Mutating a nanobody against ribosomal protein bS6

The target was small ribosomal subunit protein bS6 from Chloroflexota.

Target sequence: MRNYELTVILTPTIAEEDIPQAMQKLQELVTKNGGTITDTQHWGRRRLSYPIEHHTEGNYVTMKLGLEPEKARDLETSLNIAEEYLRYLLLKVSD

Starting nanobody, numbered sequentially rather than by an antibody scheme: QVQLQESGGGLVEAGGSLRLSCLGSGLFSSLKVYGWFRQAPGKEREFVASIIVIFDIINYADSVKGRFTISRDNAKNTVYLQMSSLKPEDTAVYYCAGASSSEDWVWGQGTQVTVSS

Co-folded model of the target and the binder:
């Protein structure tokens, strides 16, 4: 079990009132892939420094989680398949 | 395999400036995060600055904000740390580091920075 920080940019096509449900769906995806979530933060809608798939904004969500390293690829695969996530970074925390 | 090599460390008087360089080899441009860390004698390694390329985010430790600037020259496979208004408490071994998603961090060997009063 290692500590990770997952940052995800949610597609701007998700309406503001639907962000809580989108965050819950992301949390469920993480736990389905063996992650244990210790913190979730929504940074809000931010302008992208360059367009991603023709979008110029996105909602940033950061999660702190525990995950077995051998499960990290499975989580990344699930994130890559879903249309809701424009970008993600699953970063190992130093410790 | 990415390898990192720091340079530019040395002895400088308080109030002075130094520019550290971190030259990468291999798939340097494929890294998603580039950073500088430092370790003073008898202390744990601490974060200094980072560029999170995939989100275009730059972060600084509070102790260096306004004095240090991290930058990257992708064409030269190099990350820089411009240090100004140096203080004796900035004395440490400075390490360049980088990472991709879900992977272990890659670390340089470190370069010594000594700030005399």
């Amino acid at each position: 079990m290692r500590n990770y920080e997952l940052t995800v940019i949610l597609t701007p096509t998700i309406a503001e009132e639907d962000i809580p449900q989108a965050m819950q769906k992301l949390q469920e995806l993480v736990t389905k892939n063996g992650g244990t979530i210790t913190d979730t933060q929504h940074w809000g809608r931010r302008r992208l420094s360059y367009p991603i798939e023709h979008h110029t904004e996105g909602n940033y969500v950061t999660m702190k989680l525990g995950l077995e390293p051998e499960k990290a690829r499975d989580l990344e695969t699930s994130l890559n398949i879903a249309e809701e996530y424009l970008r993600y970074l699953l970063l190992k925390v130093s410790d | 395999q990415v390898q990192l090599q720091e340079s530019g460390g040395g002895l400088v008087e308080a109030g002075g400036s130094l520019r550290l360089s971190c030259l990468g080899s291999g798939l340097f441009s494929s890294l998603k995060v580039y950073g500088w860390f430092r370790q003073a004698p008898g202390k744990e390694r601490e974060f200094v600055a980072s560029i999170i390329v995939i989100f275009d985010i730059i972060n600084y430790a509070d102790s260096v904000k306004g004095r240090f600037t991290i930058s990257r020259d992708n064409a030269k496979n190099t990350v820089y740390l411009q240090m100004s208004s140096l203080k004796p408490e900035d004395t440490a071994v400075y390490y360049c580091a980088g990472a991709s998603s879900s992977e272990d961090w890659v670390w340089g060997q470190g370069t010594q920075v000594t700030v005399s009063s």

All structures and binding outcomes here were computed, not measured.

1. The first mutant combined Asp56Gly in the binder's CDR2 with Ala99Val in CDR3. Asp56 had hydrogen-bonded to and rested against Ser49 in a target loop, while Ala99 only grazed target Leu91. What the pair produced was much weaker predicted binding than the starting design, which remained the baseline. The mutant could not be placed reliably on the target. Losing the hydrogen bond or crowding position 99 with a branched side chain might each have been responsible.

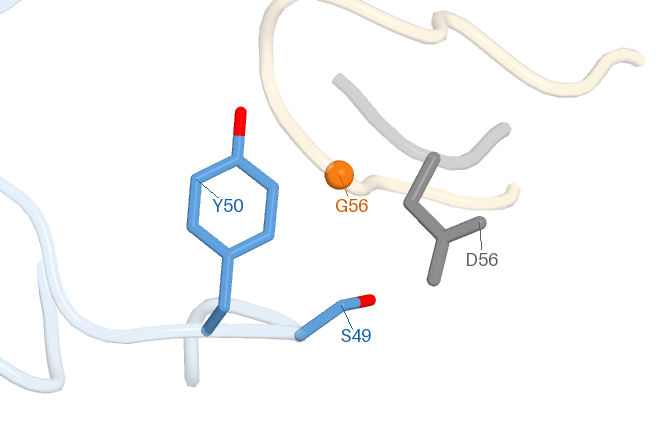
Asp56Gly near target Ser49 and Tyr50, with the old side chain gray, the new one orange and target residues blue, as in all the close-ups. Only one of the repeated predictions is pictured each time, with dashes for its possible hydrogen bonds; only those that persist from model to model count as bonds in the text.

2. Ile52Asp in CDR2 came with Ser102Phe in CDR3. Ile52 had brushed target Leu89. Ser102 had hydrogen-bonded to Glu76 on a target helix and lay against the strand residue Leu90, with a hydrogen bond between their backbones. Given these mutations, the binder was expected to bind far worse, and no convincing complex emerged. A charge beside a leucine and a large ring at a close backbone contact were both plausible liabilities.

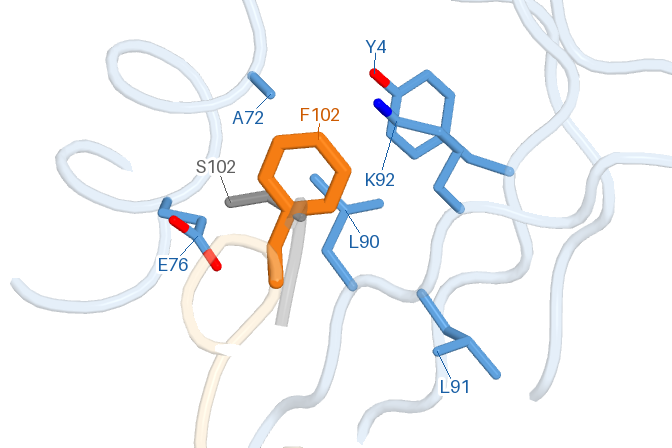
Ser102Phe among target Tyr4, Ala72, Glu76 and Leu90.

3. Asp56Phe and Ile57Gly changed neighbouring CDR2 residues. Asp56 had supplied the hydrogen bond to target Ser49, and Ile57 had no consistent partner. With both in place, modelled binding dropped. The binding mode was too uncertain to assign contacts, though exchanging a small polar group for a ring, next to a flexible glycine, may have unsettled the loop.

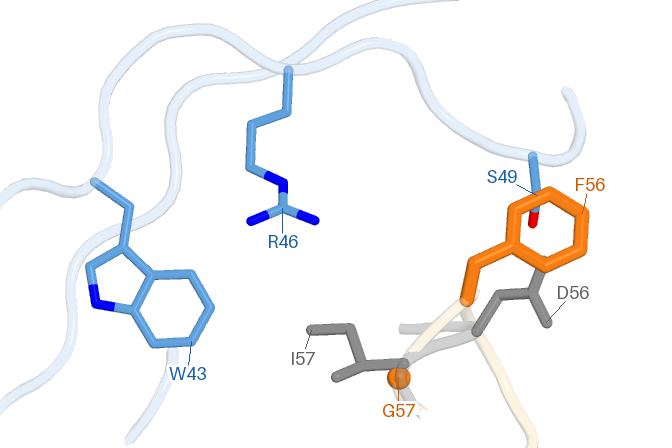
Asp56Phe and Ile57Gly, overlaid on the baseline pose, with target Trp43, Arg46 and Ser49.

4. This mutant carried Ile54Thr and Ser102Gly. In CDR2, Ile54 had leaned on target Arg87 and Leu89, while Ser102 held Glu76 and Leu90. The prediction was for better binding, and the mutant became the baseline. Thr54 kept both partners and added a hydrogen bond from its backbone to Arg87. Gly102 gave up Glu76 and the packing on Leu90 but retained the backbone hydrogen bond. Elsewhere, binder Val33 reached target Leu89, and Asp56 left Ser49 for target His54. Smaller side chains may have let the loops settle more comfortably on the strand, although neither mutation could be credited alone.

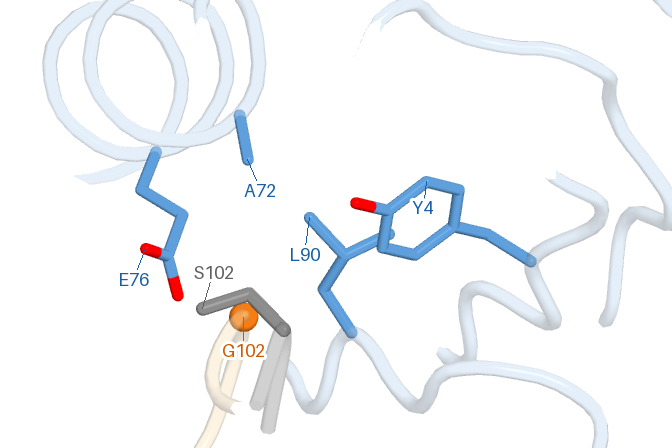
Ser102Gly with target Tyr4, Ala72, Glu76 and Leu90.

5. Gly102Phe and Asp104Glu both fell in CDR3, where Gly102 had paired with the backbone of target Leu90 and Asp104 formed a salt bridge with target Lys92. The calculation returned much weaker predicted binding and no dependable pose. Glutamate preserved the charge, so suspicion fell more on the phenylalanine, which had also featured in mutant 2. A longer acid could still have misplaced the salt bridge.

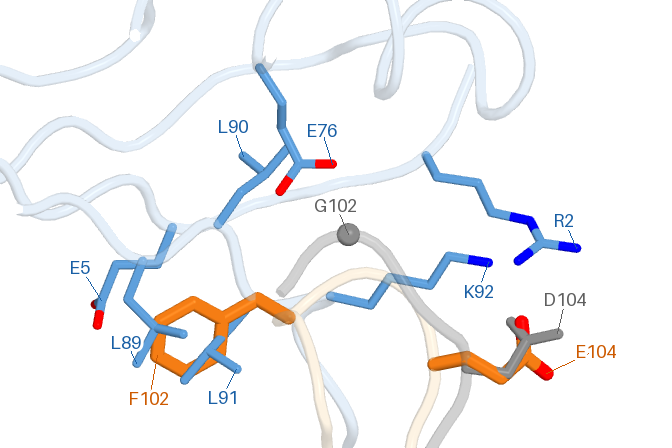
Gly102Phe and Asp104Glu, overlaid on the baseline pose, near target Glu76, Leu90 and Lys92.

6. Asp56Pro and Ile57Glu replaced a residue resting on target His54 and another that only skimmed it. The resulting binder was expected to bind about as well as the baseline, which was kept. Pro56 lay against target Ser49 and Tyr50, and Glu57 grazed target Tyr60. Binder Thr54 lost its hydrogen bond to Arg87 and its contact with Leu89. The new packing may have offset those losses, and this edge of CDR2 seemed to accept quite different chemistry.

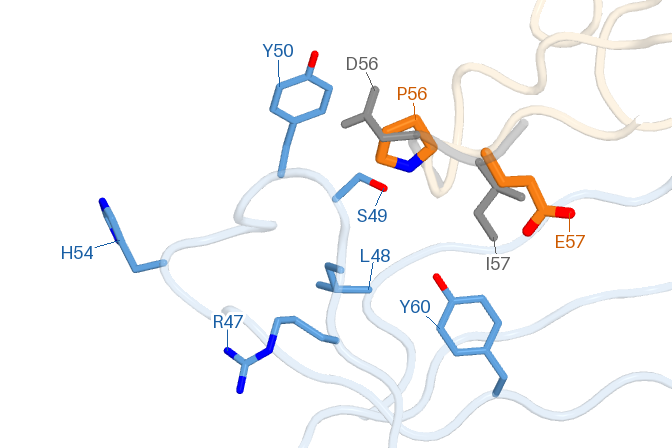
Asp56Pro and Ile57Glu beside target Ser49, Tyr50, His54 and Tyr60.

7. Ser101Phe was paired with Gly102Arg. In CDR3, Ser101 had hydrogen-bonded to both target Glu76 and the backbone of Leu90, which Gly102 also engaged. Modelled binding fell sharply, and the complex could not be defined with confidence. Phenylalanine had no hydroxyl to offer, and two bulky neighbours probably kept the loop from reaching the strand, whatever attraction arginine might have had for Glu76.

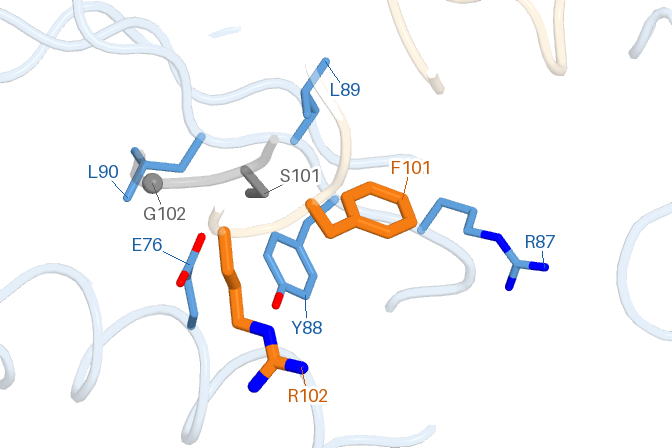
Ser101Phe and Gly102Arg against target Glu76 and Arg87 through Leu90.

8. Thr54Ser and Gly102Lys altered the positions changed in mutant 4. Thr54 had contacted target Arg87 and Leu89, and Gly102 the backbone of Leu90. The computed forecast was for far poorer binding, with no reliable placement. Serine removed only a methyl group, whereas lysine put a long chain at the backbone pairing. That made lysine the likelier cause, though the two were not separated.

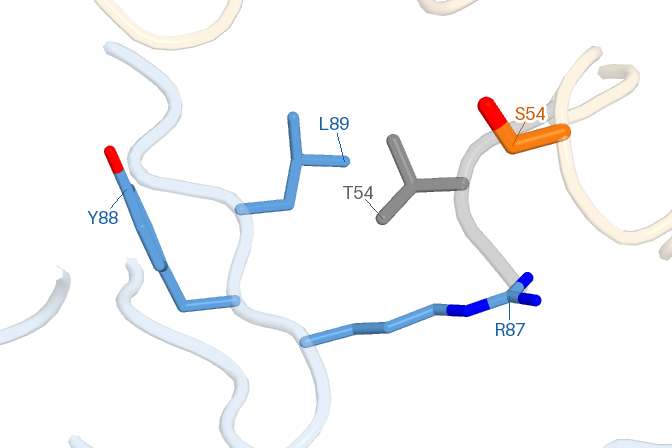
Thr54Ser, overlaid on the baseline pose, with target Arg87, Tyr88 and Leu89.

9. Phe55Trp came with Ile57Val. Phe55, in CDR2, had occupied a largely hydrophobic patch made by target Thr7, Ile9, Tyr60, Arg87, Tyr88 and Leu89, while Ile57 lightly touched His54. The combination gave weaker predicted binding. Trp55 stayed on the patch and made a backbone hydrogen bond to target Ser49, but lost Arg87 and Tyr88. Val57 had no lasting contact. The larger indole probably fitted the patch less well than the phenyl ring.

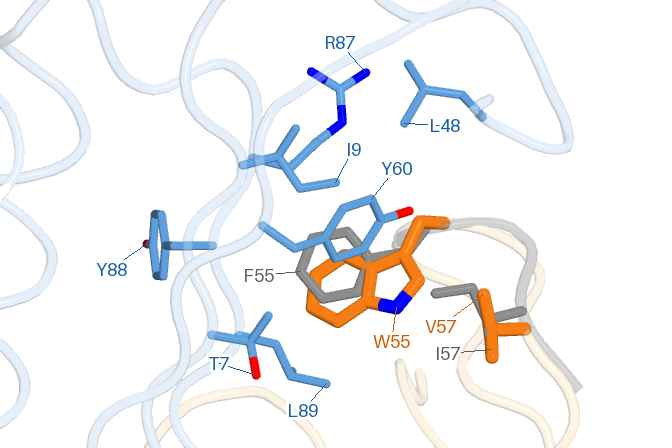
Phe55Trp and Ile57Val with target Thr7, Ile9, Tyr60 and Arg87 through Leu89.

10. Phe55Tyr added a hydroxyl to the ring on that patch, and Asp56Asn neutralized the residue against target His54. So altered, the binder was expected to bind much worse. Tyr55 hydrogen-bonded to the target backbone at Thr7 and Leu89, but left Arg87 and Tyr88, and the pose shifted. Asn56 settled on target Ser49 and Ile57 on target Tyr60, while binder Val33 and Thr54 both lost Leu89 and Thr54 lost its bond to Arg87. Accommodating the hydroxyl may have cost more in packing than the new hydrogen bonds repaid.

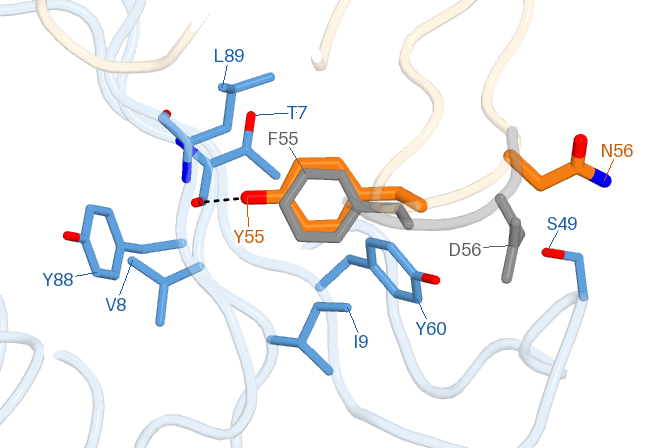
Phe55Tyr and Asp56Asn with target Thr7, Ile9, Ser49, Tyr60 and Leu89.

11. Asp56Gly and Ile57Met returned to the two binder residues beside target His54. Modelled binding held roughly steady, and the baseline stood. Gly56 made a backbone hydrogen bond to target Ser49, which Met57 just touched, and the bond between Thr54 and target Arg87 disappeared. The tolerance of glycine here cast suspicion on Ala99Val in mutant 1, although the baseline had since changed.

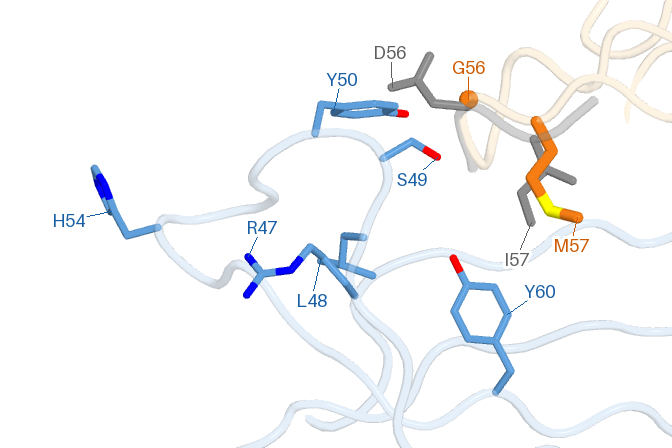
Asp56Gly and Ile57Met near target Leu48, Ser49, Tyr50 and His54.

12. Val33Phe in CDR1 accompanied Ile58Thr in CDR2. Val33 had sat against target Leu89 and Leu91, and Ile58 had barely reached target Ile52. For this pair, predicted binding was down. Phe33 kept only Leu91, and Thr58 had no regular partner. The binder moved, bringing Asp56 onto target Ser49 and Ile57 onto target Tyr60, while Thr54 lost Leu89 and its hydrogen bond to Arg87. The ring was perhaps too large for the space beside the two leucines.

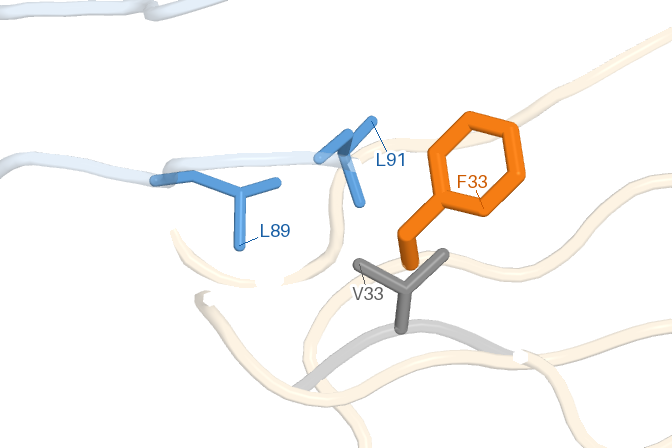
Val33Phe beside target Leu89 and Leu91.

13. Phe55Tyr appeared again, now with Ile57Pro, replacing the ring on the hydrophobic patch and the residue skimming target His54. The outcome was weaker predicted binding. Tyr55 again lost target Arg87 and Tyr88, and Pro57 made no stable contact. The pose shifted, with binder Ile52 taking up target Leu89 as Val33 and Thr54 left it, and the Thr54 hydrogen bond went too. Such similar losses in both tyrosine mutants pointed to the hydroxyl.

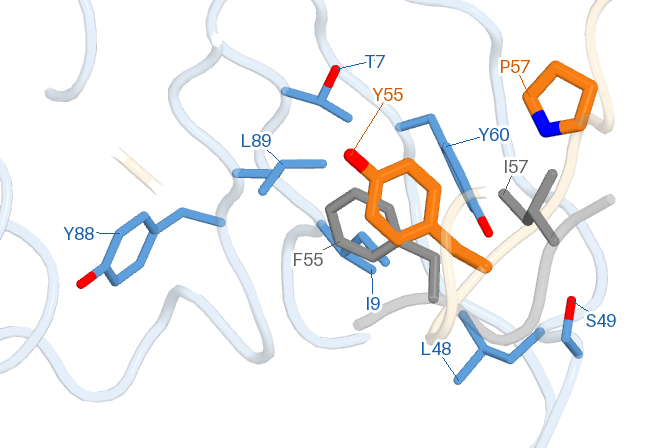
Phe55Tyr and Ile57Pro with target Thr7, Ile9, Leu48, Tyr60 and Leu89.

14. Ile57Met, at the light contact with target His54, was combined with Gly102Ser, which restored the original residue at the Leu90 backbone pairing. This binder was expected to bind far worse, and it had no trustworthy pose. Methionine had been tolerated in mutant 11, which implicated the serine. Yet the starting design had formed a modelled complex with Ser102, so any penalty probably depended on the surrounding residues.

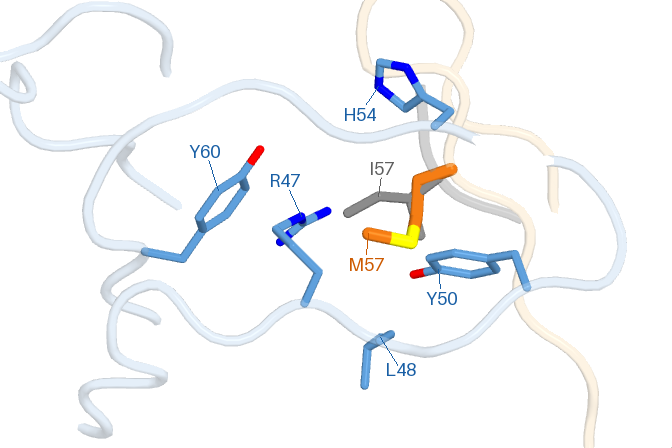
Ile57Met, overlaid on the baseline pose, near target Leu48, Tyr50, His54 and Tyr60.

15. Ser101Lys and Trp105Tyr both altered CDR3. Ser101 had bridged target Glu76 and Leu90, while Trp105 lay on target Leu91 and hydrogen-bonded to the backbone of Lys92. Computed binding dropped steeply, leaving no credible arrangement to inspect. Lysine was probably too long to reproduce the serine's bridge, and tyrosine may have matched neither the surface nor the hydrogen-bond geometry of the indole.

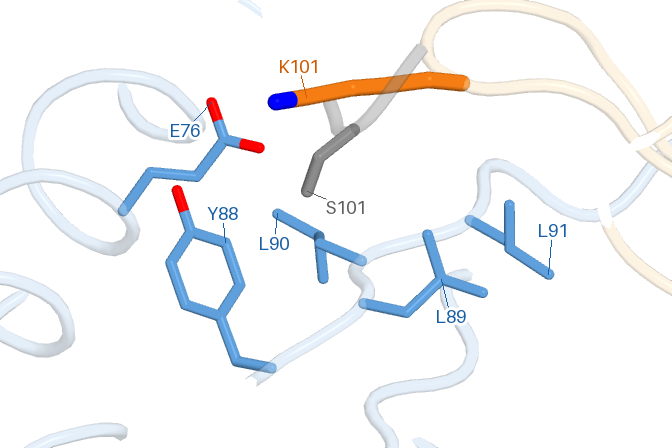
Ser101Lys with target Glu76 and Tyr88 through Leu91.

16. Phe55Leu was joined by Ser100Tyr. Phe55 had covered the hydrophobic patch, and Ser100, in CDR3, had only brushed target Leu90. Predicted binding came out essentially flat, so the baseline was retained. Leu55 kept most of the patch, trading its packing on target Tyr60 for a backbone hydrogen bond, and Tyr100 remained marginal. In a shifted pose, binder Ile52 gained Leu89 and Asp56 hydrogen-bonded to Ser49, while Val33 lost Leu89 and Thr54 lost Arg87. Position 55 apparently did not need to be aromatic, at least in this combination.

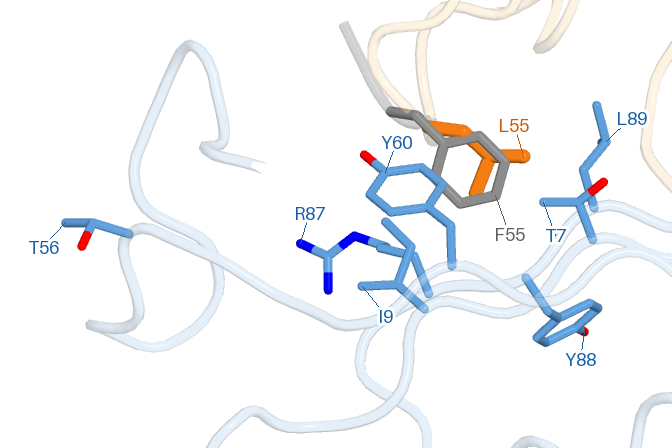
Phe55Leu among target Thr7, Ile9, Tyr60 and Arg87 through Leu89.

17. Ser101Gly and Asp104Phe replaced the hydroxyl that bonded to target Glu76 and Leu90 and the acid that paired with Lys92. Together they produced much weaker predicted binding, with no well-defined complex. Neither new residue could supply those polar interactions, which probably helped hold CDR3 in register, but their separate costs remained unknown.

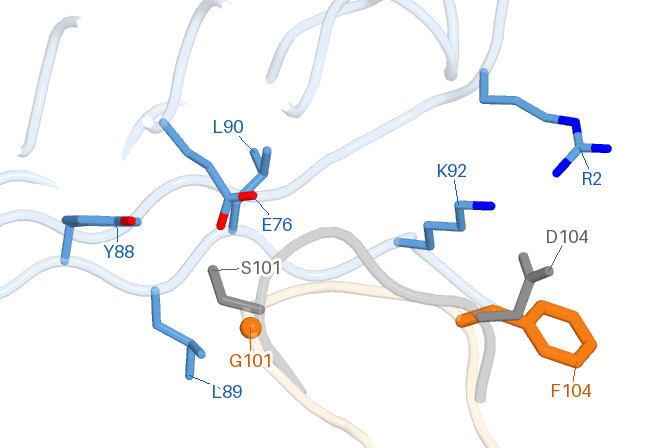
Ser101Gly and Asp104Phe, overlaid on the baseline pose, near target Glu76, Leu90 and Lys92.

18. Phe55Ile and Gly102Ala changed the residue on the hydrophobic patch and the one pairing with target Leu90. With these mutations the binder was expected to bind far worse, and it could not be confidently positioned. Even a methyl group at 102 may have been unwelcome. Alternatively, isoleucine, which branches nearer the backbone than leucine, may have fitted the patch badly.

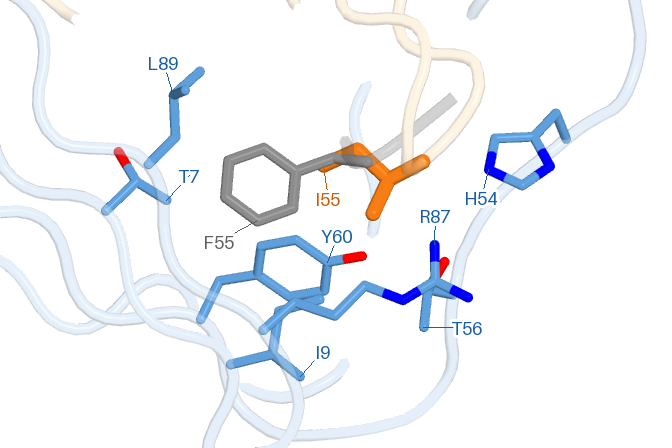
Phe55Ile, overlaid on the baseline pose, with target Thr7, Ile9, Tyr60, Arg87 and Leu89.

19. Lys32Asn in CDR1 was paired with Ser100Ala in CDR3. Lys32 had rested on target Leu89, and Ser100 had grazed Leu90. Modelled binding rose, and this mutant became the baseline. Asn32 and Ala100 made the same contacts as their predecessors, while binder Ile57 gained packing on target Leu48. Removing a positive charge from the vicinity of Leu89 and Arg87 might have helped, but the contacts did not clearly explain the gain or assign it to either mutation.

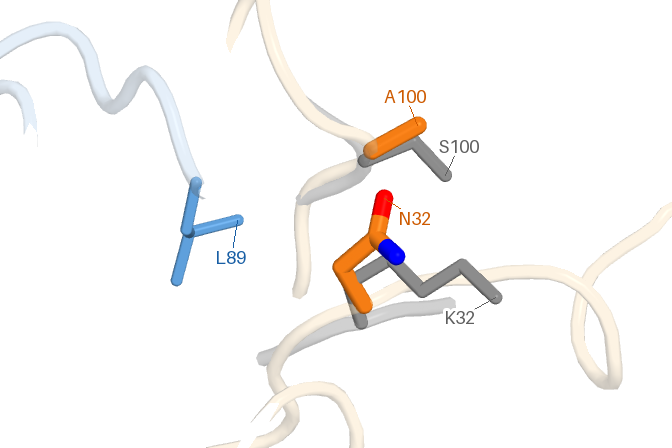
Lys32Asn and Ser100Ala with target Leu89.

The best design was therefore mutant 19, carrying Lys32Asn, Ile54Thr, Ser100Ala and Ser102Gly. Its predicted binding was far better than that of the starting nanobody, although confidence in the modelled interface was only moderate.

Final sequence: QVQLQESGGGLVEAGGSLRLSCLGSGLFSSLNVYGWFRQAPGKEREFVASIIVTFDIINYADSVKGRFTISRDNAKNTVYLQMSSLKPEDTAVYYCAGAASGEDWVWGQGTQVTVSS

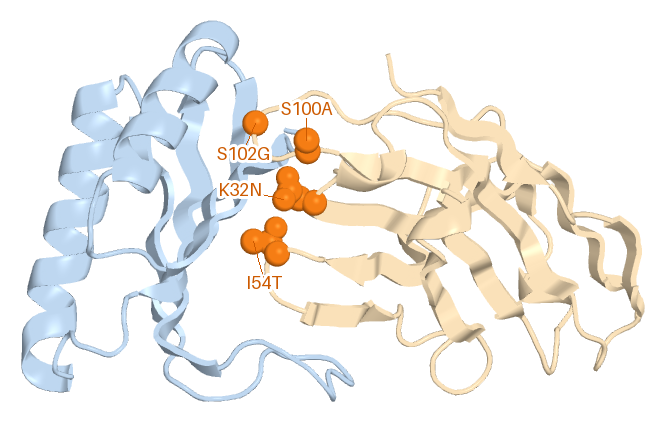
The final complex, with the target pale blue, the binder pale orange and the side chains that differ from the start shown as orange spheres.

The predictions favored a binder that followed the target strand from Arg87 to Lys92. In CDR3, that meant a small hydroxyl at 101 to bridge Glu76 and the Leu90 backbone, glycine at 102 for the backbone pairing, aspartate at 104 opposite Lys92, and tryptophan at 105 over Leu91 and Lys92. Every mutant that replaced one of these residues fared much worse in the models, though each carried two mutations.

On the patch around target Thr7, Ile9, Tyr60 and Leu89, the predictions favored a nonpolar side chain at binder position 55, with phenylalanine retained and leucine a possible substitute. Compact residues suited the nearby contacts with Arg87, Leu89 and Leu91, namely Asn32, Val33 and Thr54. Positions 56, 57 and 100 were more forgiving. The changes to avoid, on this computed evidence, were a side chain at 102, loss of the polar contacts at 101 and 104, tyrosine or tryptophan at 55, and probably extra bulk at 33.